Designing a nanobody against Floccifex acylphosphatase

This site on Floccifex acylphosphatase mixes exposed aromatic rings with charged and polar groups, spread over helix, strand and loop. A binder has to cover the oily surfaces without leaving their polar neighbours deprived of both water and partners.

Target sequence: MFPFKKKKQEQIILNPEDKRFCFHFYGKVQGVGFRFVCSQYALQYHLTGWVCNEKDGSVILQIQGCVDKIQQLIQQLHKDTYIRIESYDFKEIPVVKESGFVAKY

Starting nanobody (VHH): QVQLQESGGGLVQAGGSLRLSCAASGSISSIKIGGWYRQAPGKEREFVAAIFRNGNTDYADSVKGRFTISRDNAKNTVYLQMNSLKPEDTAVYYCAVPVGLYTDYIYWGQGTQVTVSS

A model of the two together, with the target as the first chain:
């Protein structure tokens, strides 16, 4: 007798205090490790979302989780020697169920 | 706890090649992202290359086309293949393999020296 198992959906549980933001960064932000810094701290701080290089040389970051940890990630971007953020904007957007952090093309 | 050990550095003439390895050991299930930085004397640590969970890669402009990052999750190892080396590539190379700790500390390896003579 061969056991037959239905593939189960992963359950993603949101912390009720989590928030999500979309940042758009301008400056010397591509070719300088921006997406690695985002990914590294997202993993360390248990943040989810994605980061993507735009054709105009800017970077979009969507990041979700604890607001204090999101602020710390943004601080790490500003502290880097080679990343030069000349300006950025951001807005809060609705939280979504997701796991992990992705560096998109 | 995770340990990172870089190897593969050395002395090479300009135009030569080296392959760096960064082996992760300890309490690690798989490498999710990996990166290489370098630091020349008197300079700040500079981003070189990264490989992400989905296999995408990023490179510093100064190394694009000459360096290739890769990983082998069966060996928990990240590699940096460095071709067409220039004296400007002389530095200590550090790997970073973040492990999702609840700390603000970023773990760096001990570094491996790369010296490119003209």
């Amino acid at each position: 007798m061969f056991p037959f198992k239905k593939k189960k959906q992963e359950q993603i549980i949101l912390n009720p205090e989590d928030k999500r933001f979309c940042f758009h960064f301008y400056g010397k932000v591509q070719g300088v490790g921006f997406r690695f810094v985002c990914s590294q701290y997202a993993l360390q701080y248990h943040l989810t979302g994605w980061v993507c290089n735009e054709k105009d040389g800017s970077v979009i970051l969507q990041i979700q989780g604890c607001v204090d940890k999101i602020q710390q990630l943004i601080q790490q971007l500003h502290k880097d020697t080679y990343i030069r953020i000349e300006s950025y904007d951001f807005k809060e957007i609705p939280v979504v169920k997701e796991s992990g952090f992705v560096a998109k093309y | 706890q995770v340990q990172l050990q870089e190897s593969g550095g050395g002395l090479v003439q300009a135009g030569g090649s080296l392959r760096l390895s960064c082996a992760a050991s300890g309490s690690i299930s798989s490498i999710k992202i990996g990166g290489w930085y370098r630091q020349a004397p008197g300079k700040e640590r500079e981003f070189v290359a990264a490989i992400f969970r989905n296999g995408n890669t990023d490179y510093a402009d100064s190394v694009k086309g000459r360096f290739t990052i890769s990983r082998d999750n069966a060996k928990n190892t990240v590699y940096l293949q460095m071709n067409s080396l220039k004296p400007e590539d002389t530095a200590v190379y550090y790997c970073a393999v973040p492990v999702g700790l609840y700390t603000d500390y970023i773990y760096w390896g001990q570094g491996t020296q790369v010296t490119v003579s003209s």

All structures and binding outcomes here are computed predictions, not measurements. Numbering runs sequentially along each chain rather than following an antibody scheme. Each mutant is made from and compared with the reference, the best design so far.

1. Binder Gly34, in CDR1, only grazes target Phe36. What is Gly34→Asp likely to do to binding? Likely diminish it greatly. No reliable bound arrangement emerges, perhaps because a carboxylate is too large and polar for this spot beside the ring.

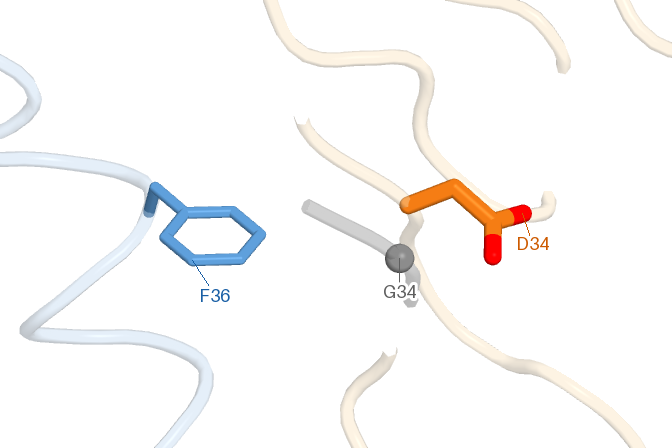
Gly34→Asp is shown with target Phe36, with the old residue in gray, the new one in orange and the target in blue. Throughout, dashed lines are the polar contacts of just the one model drawn; the text follows the consensus of the predictions, so the two can differ.

2. Binder Lys32, in CDR1, rests against target Leu43. Is Lys32→Asp a gain, a loss or neutral for binding? A predicted gain, and this mutant becomes the reference. Asp32 makes no lasting target contact, while binder Asp58 gains packing against target Arg35 and binder Ile33 leaves target Gln40. The benefit may be indirect or electrostatic, but the contacts do not settle it.

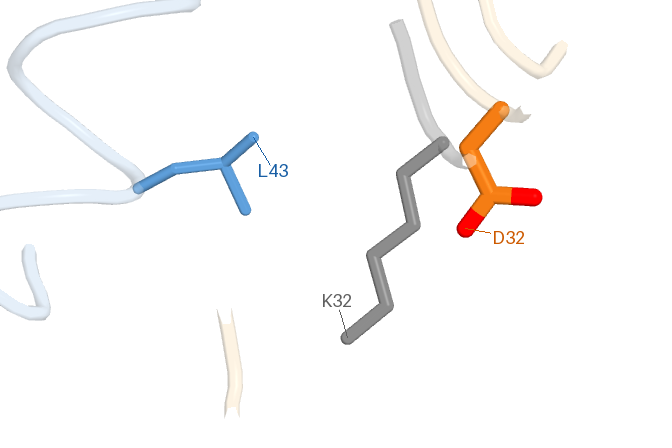
Lys32→Asp is shown with target Leu43.

3. Binder Tyr59, in CDR2, brushes target Gly31. In which direction does Tyr59→Gly shift affinity? Neither; predicted affinity is about the same, so the reference stands. Glycine still brushes Gly31, although binder Glu44 loses a backbone hydrogen bond to target Tyr82. The Tyr59 ring seems to contribute little.

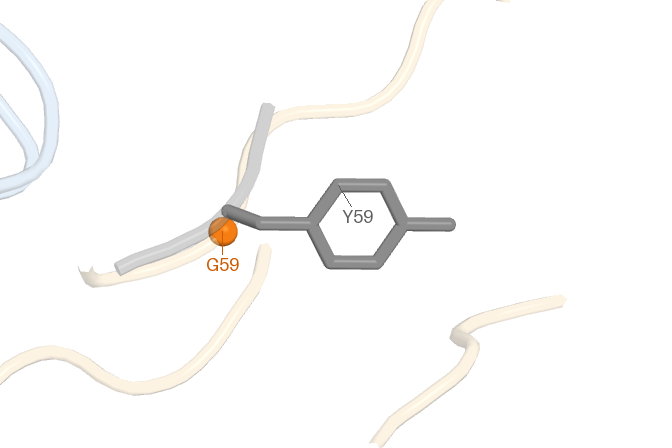
Tyr59→Gly is shown with no target residue near enough to draw.

4. Binder Gly55, in CDR2, lightly touches target Tyr105. Does Gly55→Met improve recognition of the target? No; modelled recognition is essentially unaffected, and glycine stays. Methionine finds no stable partner, suggesting that its added surface goes unused.

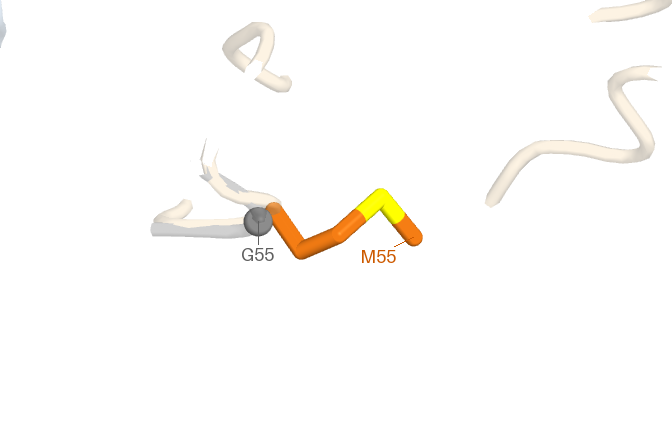
Gly55→Met is shown with no target residue within drawing range.

5. Binder Phe52, in CDR2, nestles among target Arg35, Phe36, Ser39 and Ala103. What is Phe52→Leu likely to do to binding? Likely weaken it sharply. Leucine retains only Phe36 and Ala103. Binder Arg45 gains a backbone hydrogen bond to target Tyr82, while binder Glu44 leaves target Thr81. A branched side chain probably cannot replace the broad, flat ring.

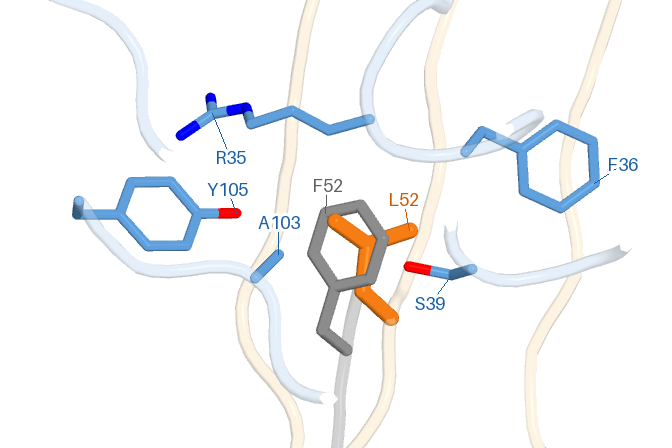
Phe52→Leu is shown with target Arg35, Phe36, Ser39, Ala103 and Tyr105.

6. The reference keeps Phe52 and its four target neighbours. Is Phe52→Pro a gain, a loss or neutral? A large predicted loss, with no dependable placement on the target. Proline removes the aromatic surface and may also distort the CDR2 backbone.

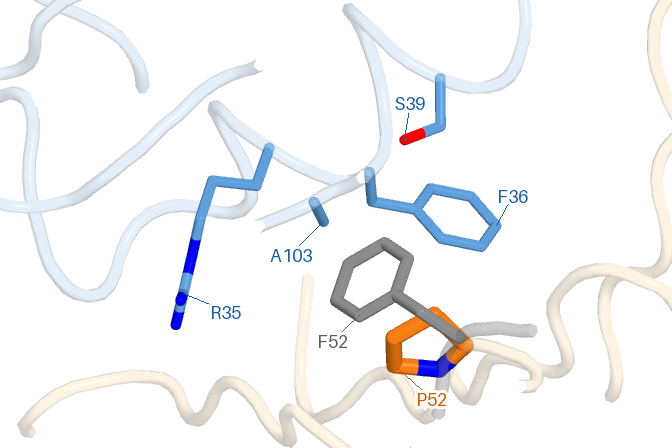
Phe52→Pro is shown with target Arg35, Phe36, Ser39 and Ala103.

7. Binder Asn56, in CDR2, hydrogen-bonds to the backbone of target Ala103 and lies against target Tyr105. Which way does Asn56→Ser shift affinity? Upward; affinity is predicted to rise, and the change joins Asp32 in the reference. Serine keeps both interactions, and the binder's own Tyr105 gains packing against target Gln44. A shorter side chain may fit this edge more comfortably.

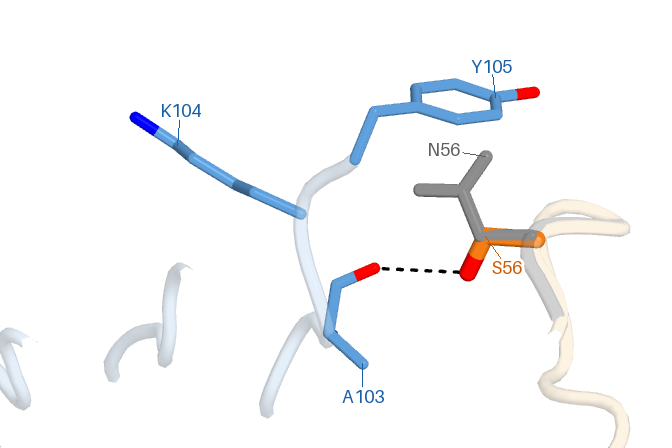
Asn56→Ser is shown with target Ala103, Lys104 and Tyr105.

8. Binder Asn54, in CDR2, hydrogen-bonds to the backbone of target Ala103. In CDR3, Pro98 meets target Phe36 and Gln40, and binder Tyr105 meets target Gln44. Do Asn54→Asp, Pro98→Leu and Tyr105→Arg together improve recognition? No, predicted recognition worsens greatly. Asp54 loses the hydrogen bond, Leu98 adds target Leu43, and Arg105 has no lasting partner. Binder Phe47 also leaves target Phe36. This mutant alone cannot show which change is responsible.

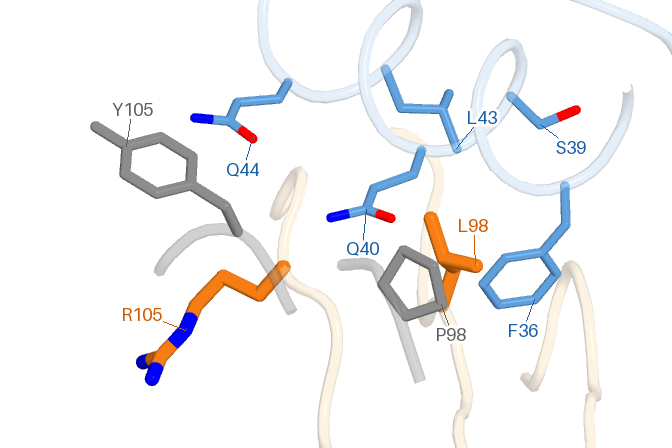
Pro98→Leu and Tyr105→Arg are shown with target Phe36, Ser39, Gln40, Leu43 and Gln44.

9. Binder Asp104, in CDR3, has no persistent target contact. What is Asp104→Asn likely to do to binding? Likely nothing much, and the reference stands. Asparagine is equally unengaged, so the charge appears unimportant. Binder Ile33 and Phe52 lose touch with target Ser39 at no evident cost.

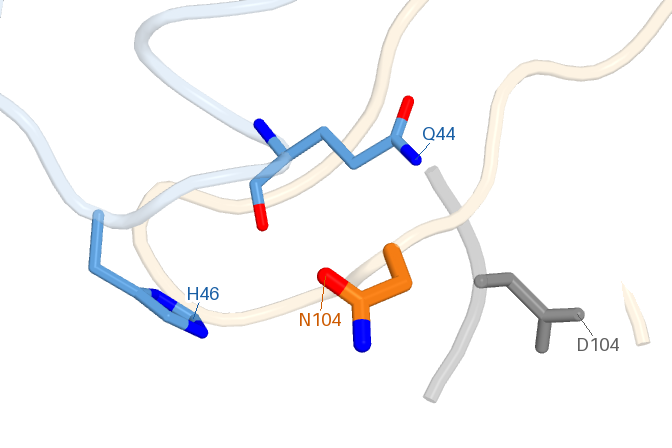
Asp104→Asn is shown with target Gln44 and His46, with the old binder overlaid on the new pose.

10. Binder Pro98 sits against target Phe36 and Gln40. Is Pro98→Leu alone a gain, a loss or neutral? A large predicted loss. Leucine trades both partners for target Leu43, and binder Tyr105 leaves target Gln44. Proline's compact, rigid ring may hold CDR3 in a shape that suits the helix.

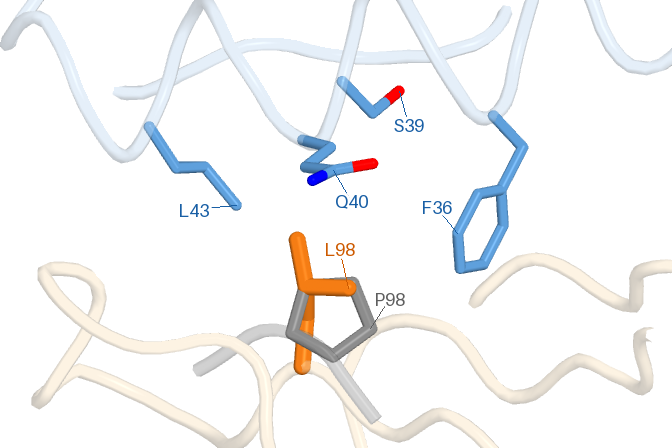
Pro98→Leu is shown with target Phe36, Ser39, Gln40 and Leu43, with the old binder overlaid on the new pose.

11. Binder Ser29, in CDR1, does not consistently touch the target. Which way does Ser29→Tyr shift affinity? Downward; predicted affinity drops steeply, and no convincing complex forms. Direct contacts do not explain this, though a bulky ring might disturb the loop.

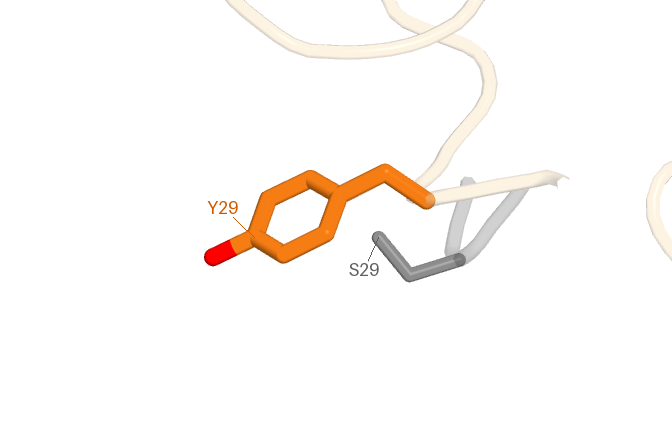
Ser29→Tyr is overlaid on the earlier design's pose, with no target residue near enough to draw.

12. Binder Ser56 hydrogen-bonds to the backbone of target Ala103 and touches target Tyr105. In CDR3, Asp104 has no steady partner, and Ile106 lies against target Phe36 and Gln40. Do Ser56→Pro, Asp104→Asn and Ile106→Leu together improve recognition? Yes, modelled recognition improves, and all three enter the reference. Pro56 keeps target Tyr105 but loses the hydrogen bond, Asn104 stays unengaged, and Leu106 keeps both partners. Binder Asp58 gains a hydrogen bond to target Asn53, and binder Phe47 trades target Phe36 for Gly31. Binder Ile33 leaves target Ser39, and binder Asn54 loses its bond to target Ala103. The interface may settle into a better fit, but no single change can be credited.

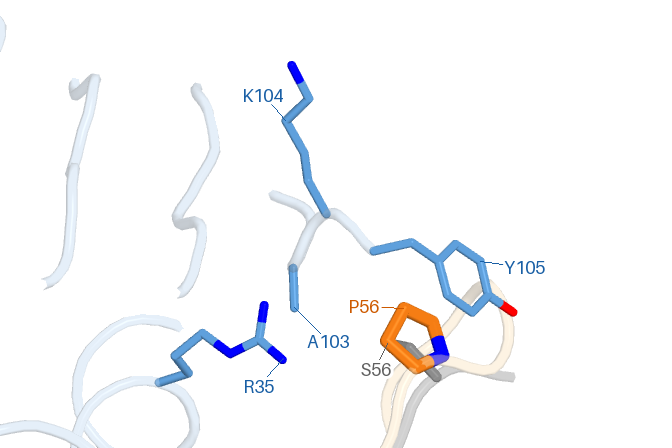
Ser56→Pro is shown with target Arg35, Ala103, Lys104 and Tyr105.

13. Binder Asp58, in CDR2, forms a salt bridge with target Arg35 and a hydrogen bond to target Asn53. What is Asp58→Glu likely to do to binding? Likely diminish it severely. No reliable complex emerges even though the charge is preserved, suggesting that one extra methylene misplaces the carboxylate.

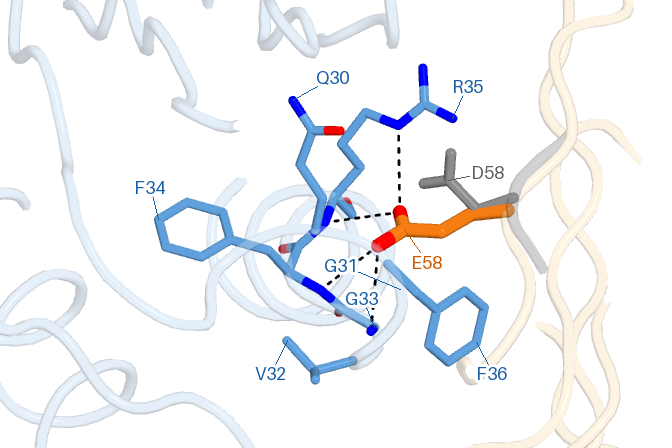
Asp58→Glu is shown with target residues Gln30 through Phe36, including Arg35.

14. Binder Asp58 still links target Arg35 and Asn53 in the reference. Is Asp58→Tyr a gain, a loss or neutral? A large predicted loss, with no trustworthy bound arrangement. Tyrosine is uncharged and bulky, so this position probably needs aspartate's short reach as well as its charge.

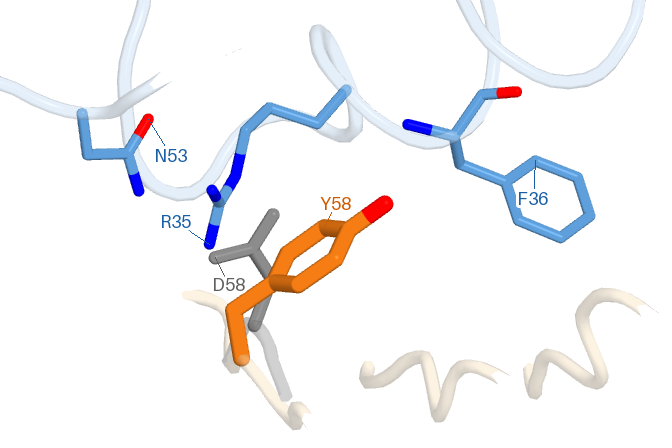
Asp58→Tyr is overlaid on the earlier design's pose, with target Arg35, Phe36 and Asn53.

15. Binder Phe52 now touches target Arg35, Phe36 and Ala103. Which way does Phe52→Leu shift affinity in this background? Downward; predicted affinity falls sharply. Leucine keeps all three partners, while binder Ile33 gains target Ser39 and binder Arg53 gains target Val102. These contacts do not explain the drop, but both leucine mutants suggest that the aromatic ring itself matters.

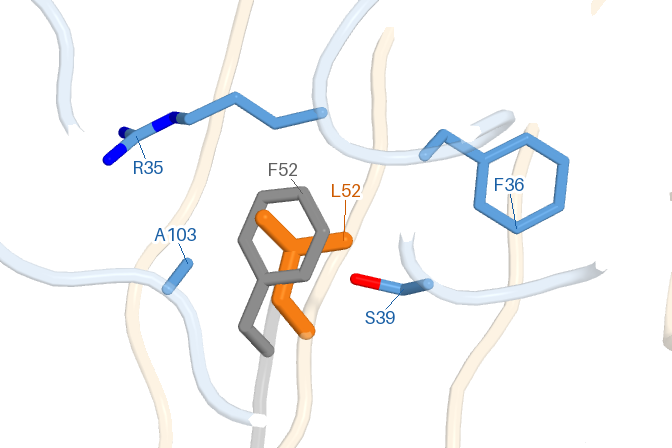
Phe52→Leu is shown with target Arg35, Phe36, Ser39 and Ala103.

16. Binder Pro56 leans on target Tyr105. Does Pro56→Trp improve recognition? No, predicted recognition becomes much worse. Tryptophan keeps that contact and binder Asn54 regains its bond to target Ala103, but binder Asp58 loses its bond to target Asn53. The large ring may push CDR2 out of position.

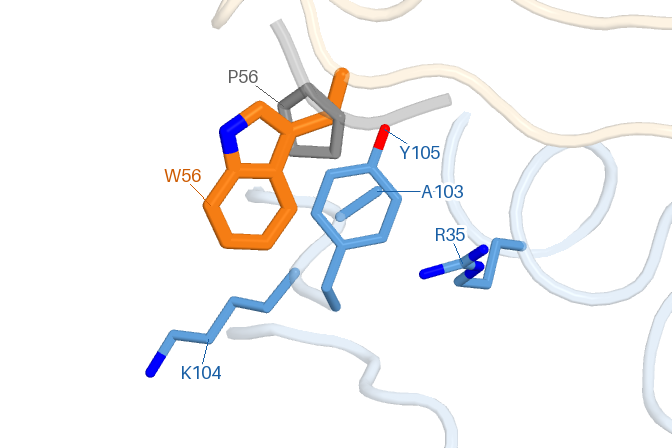
Pro56→Trp is shown with target Arg35, Ala103, Lys104 and Tyr105.

The best design is mutant 12, which differs from the start by Lys32→Asp, Asn56→Pro, Asp104→Asn and Ile106→Leu. Its predicted binding is far better than the starting nanobody's, and its interface is modelled with confidence.

Final sequence: QVQLQESGGGLVQAGGSLRLSCAASGSISSIDIGGWYRQAPGKEREFVAAIFRNGPTDYADSVKGRFTISRDNAKNTVYLQMNSLKPEDTAVYYCAVPVGLYTNYLYWGQGTQVTVSS

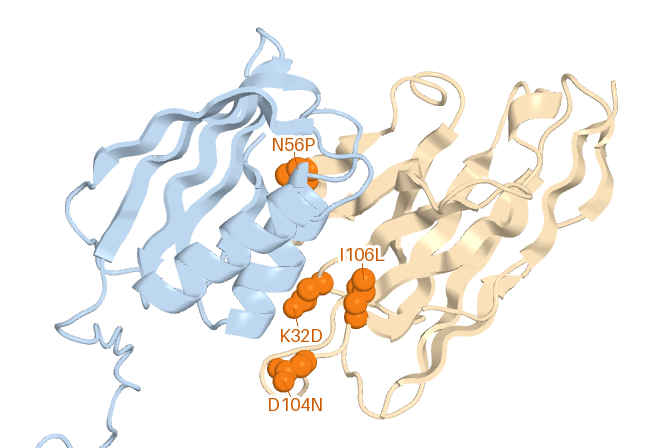
The final complex shows the target in pale blue and the binder in pale orange, with side chains that differ from the start as orange spheres.

The predictions favor a binder that surrounds target Phe36 with nonpolar and aromatic side chains, here Ile33, Tyr37, Ala50, Phe52, Ala96, Pro98 and Leu106. Within that group, the mutants support an aromatic ring at 52 and proline at 98. They also favor aspartate at binder position 58, facing target Arg35 and Asn53, a compact residue at 56 against target Tyr105, and aspartate over lysine at 32. The binder's framework adds contacts that no change tests directly: Phe47 against target Gly31 through Gly33, Glu44 and Glu46 against target Tyr82, and Asp61 in a salt bridge with target Lys28.

On the binder, the predictions argue against leucine or proline at 52, longer side chains at 58, leucine at 98, aspartate at 34, and large rings at 29 or 56. At this site, shape and reach appear to matter even when a change preserves charge or hydrophobicity.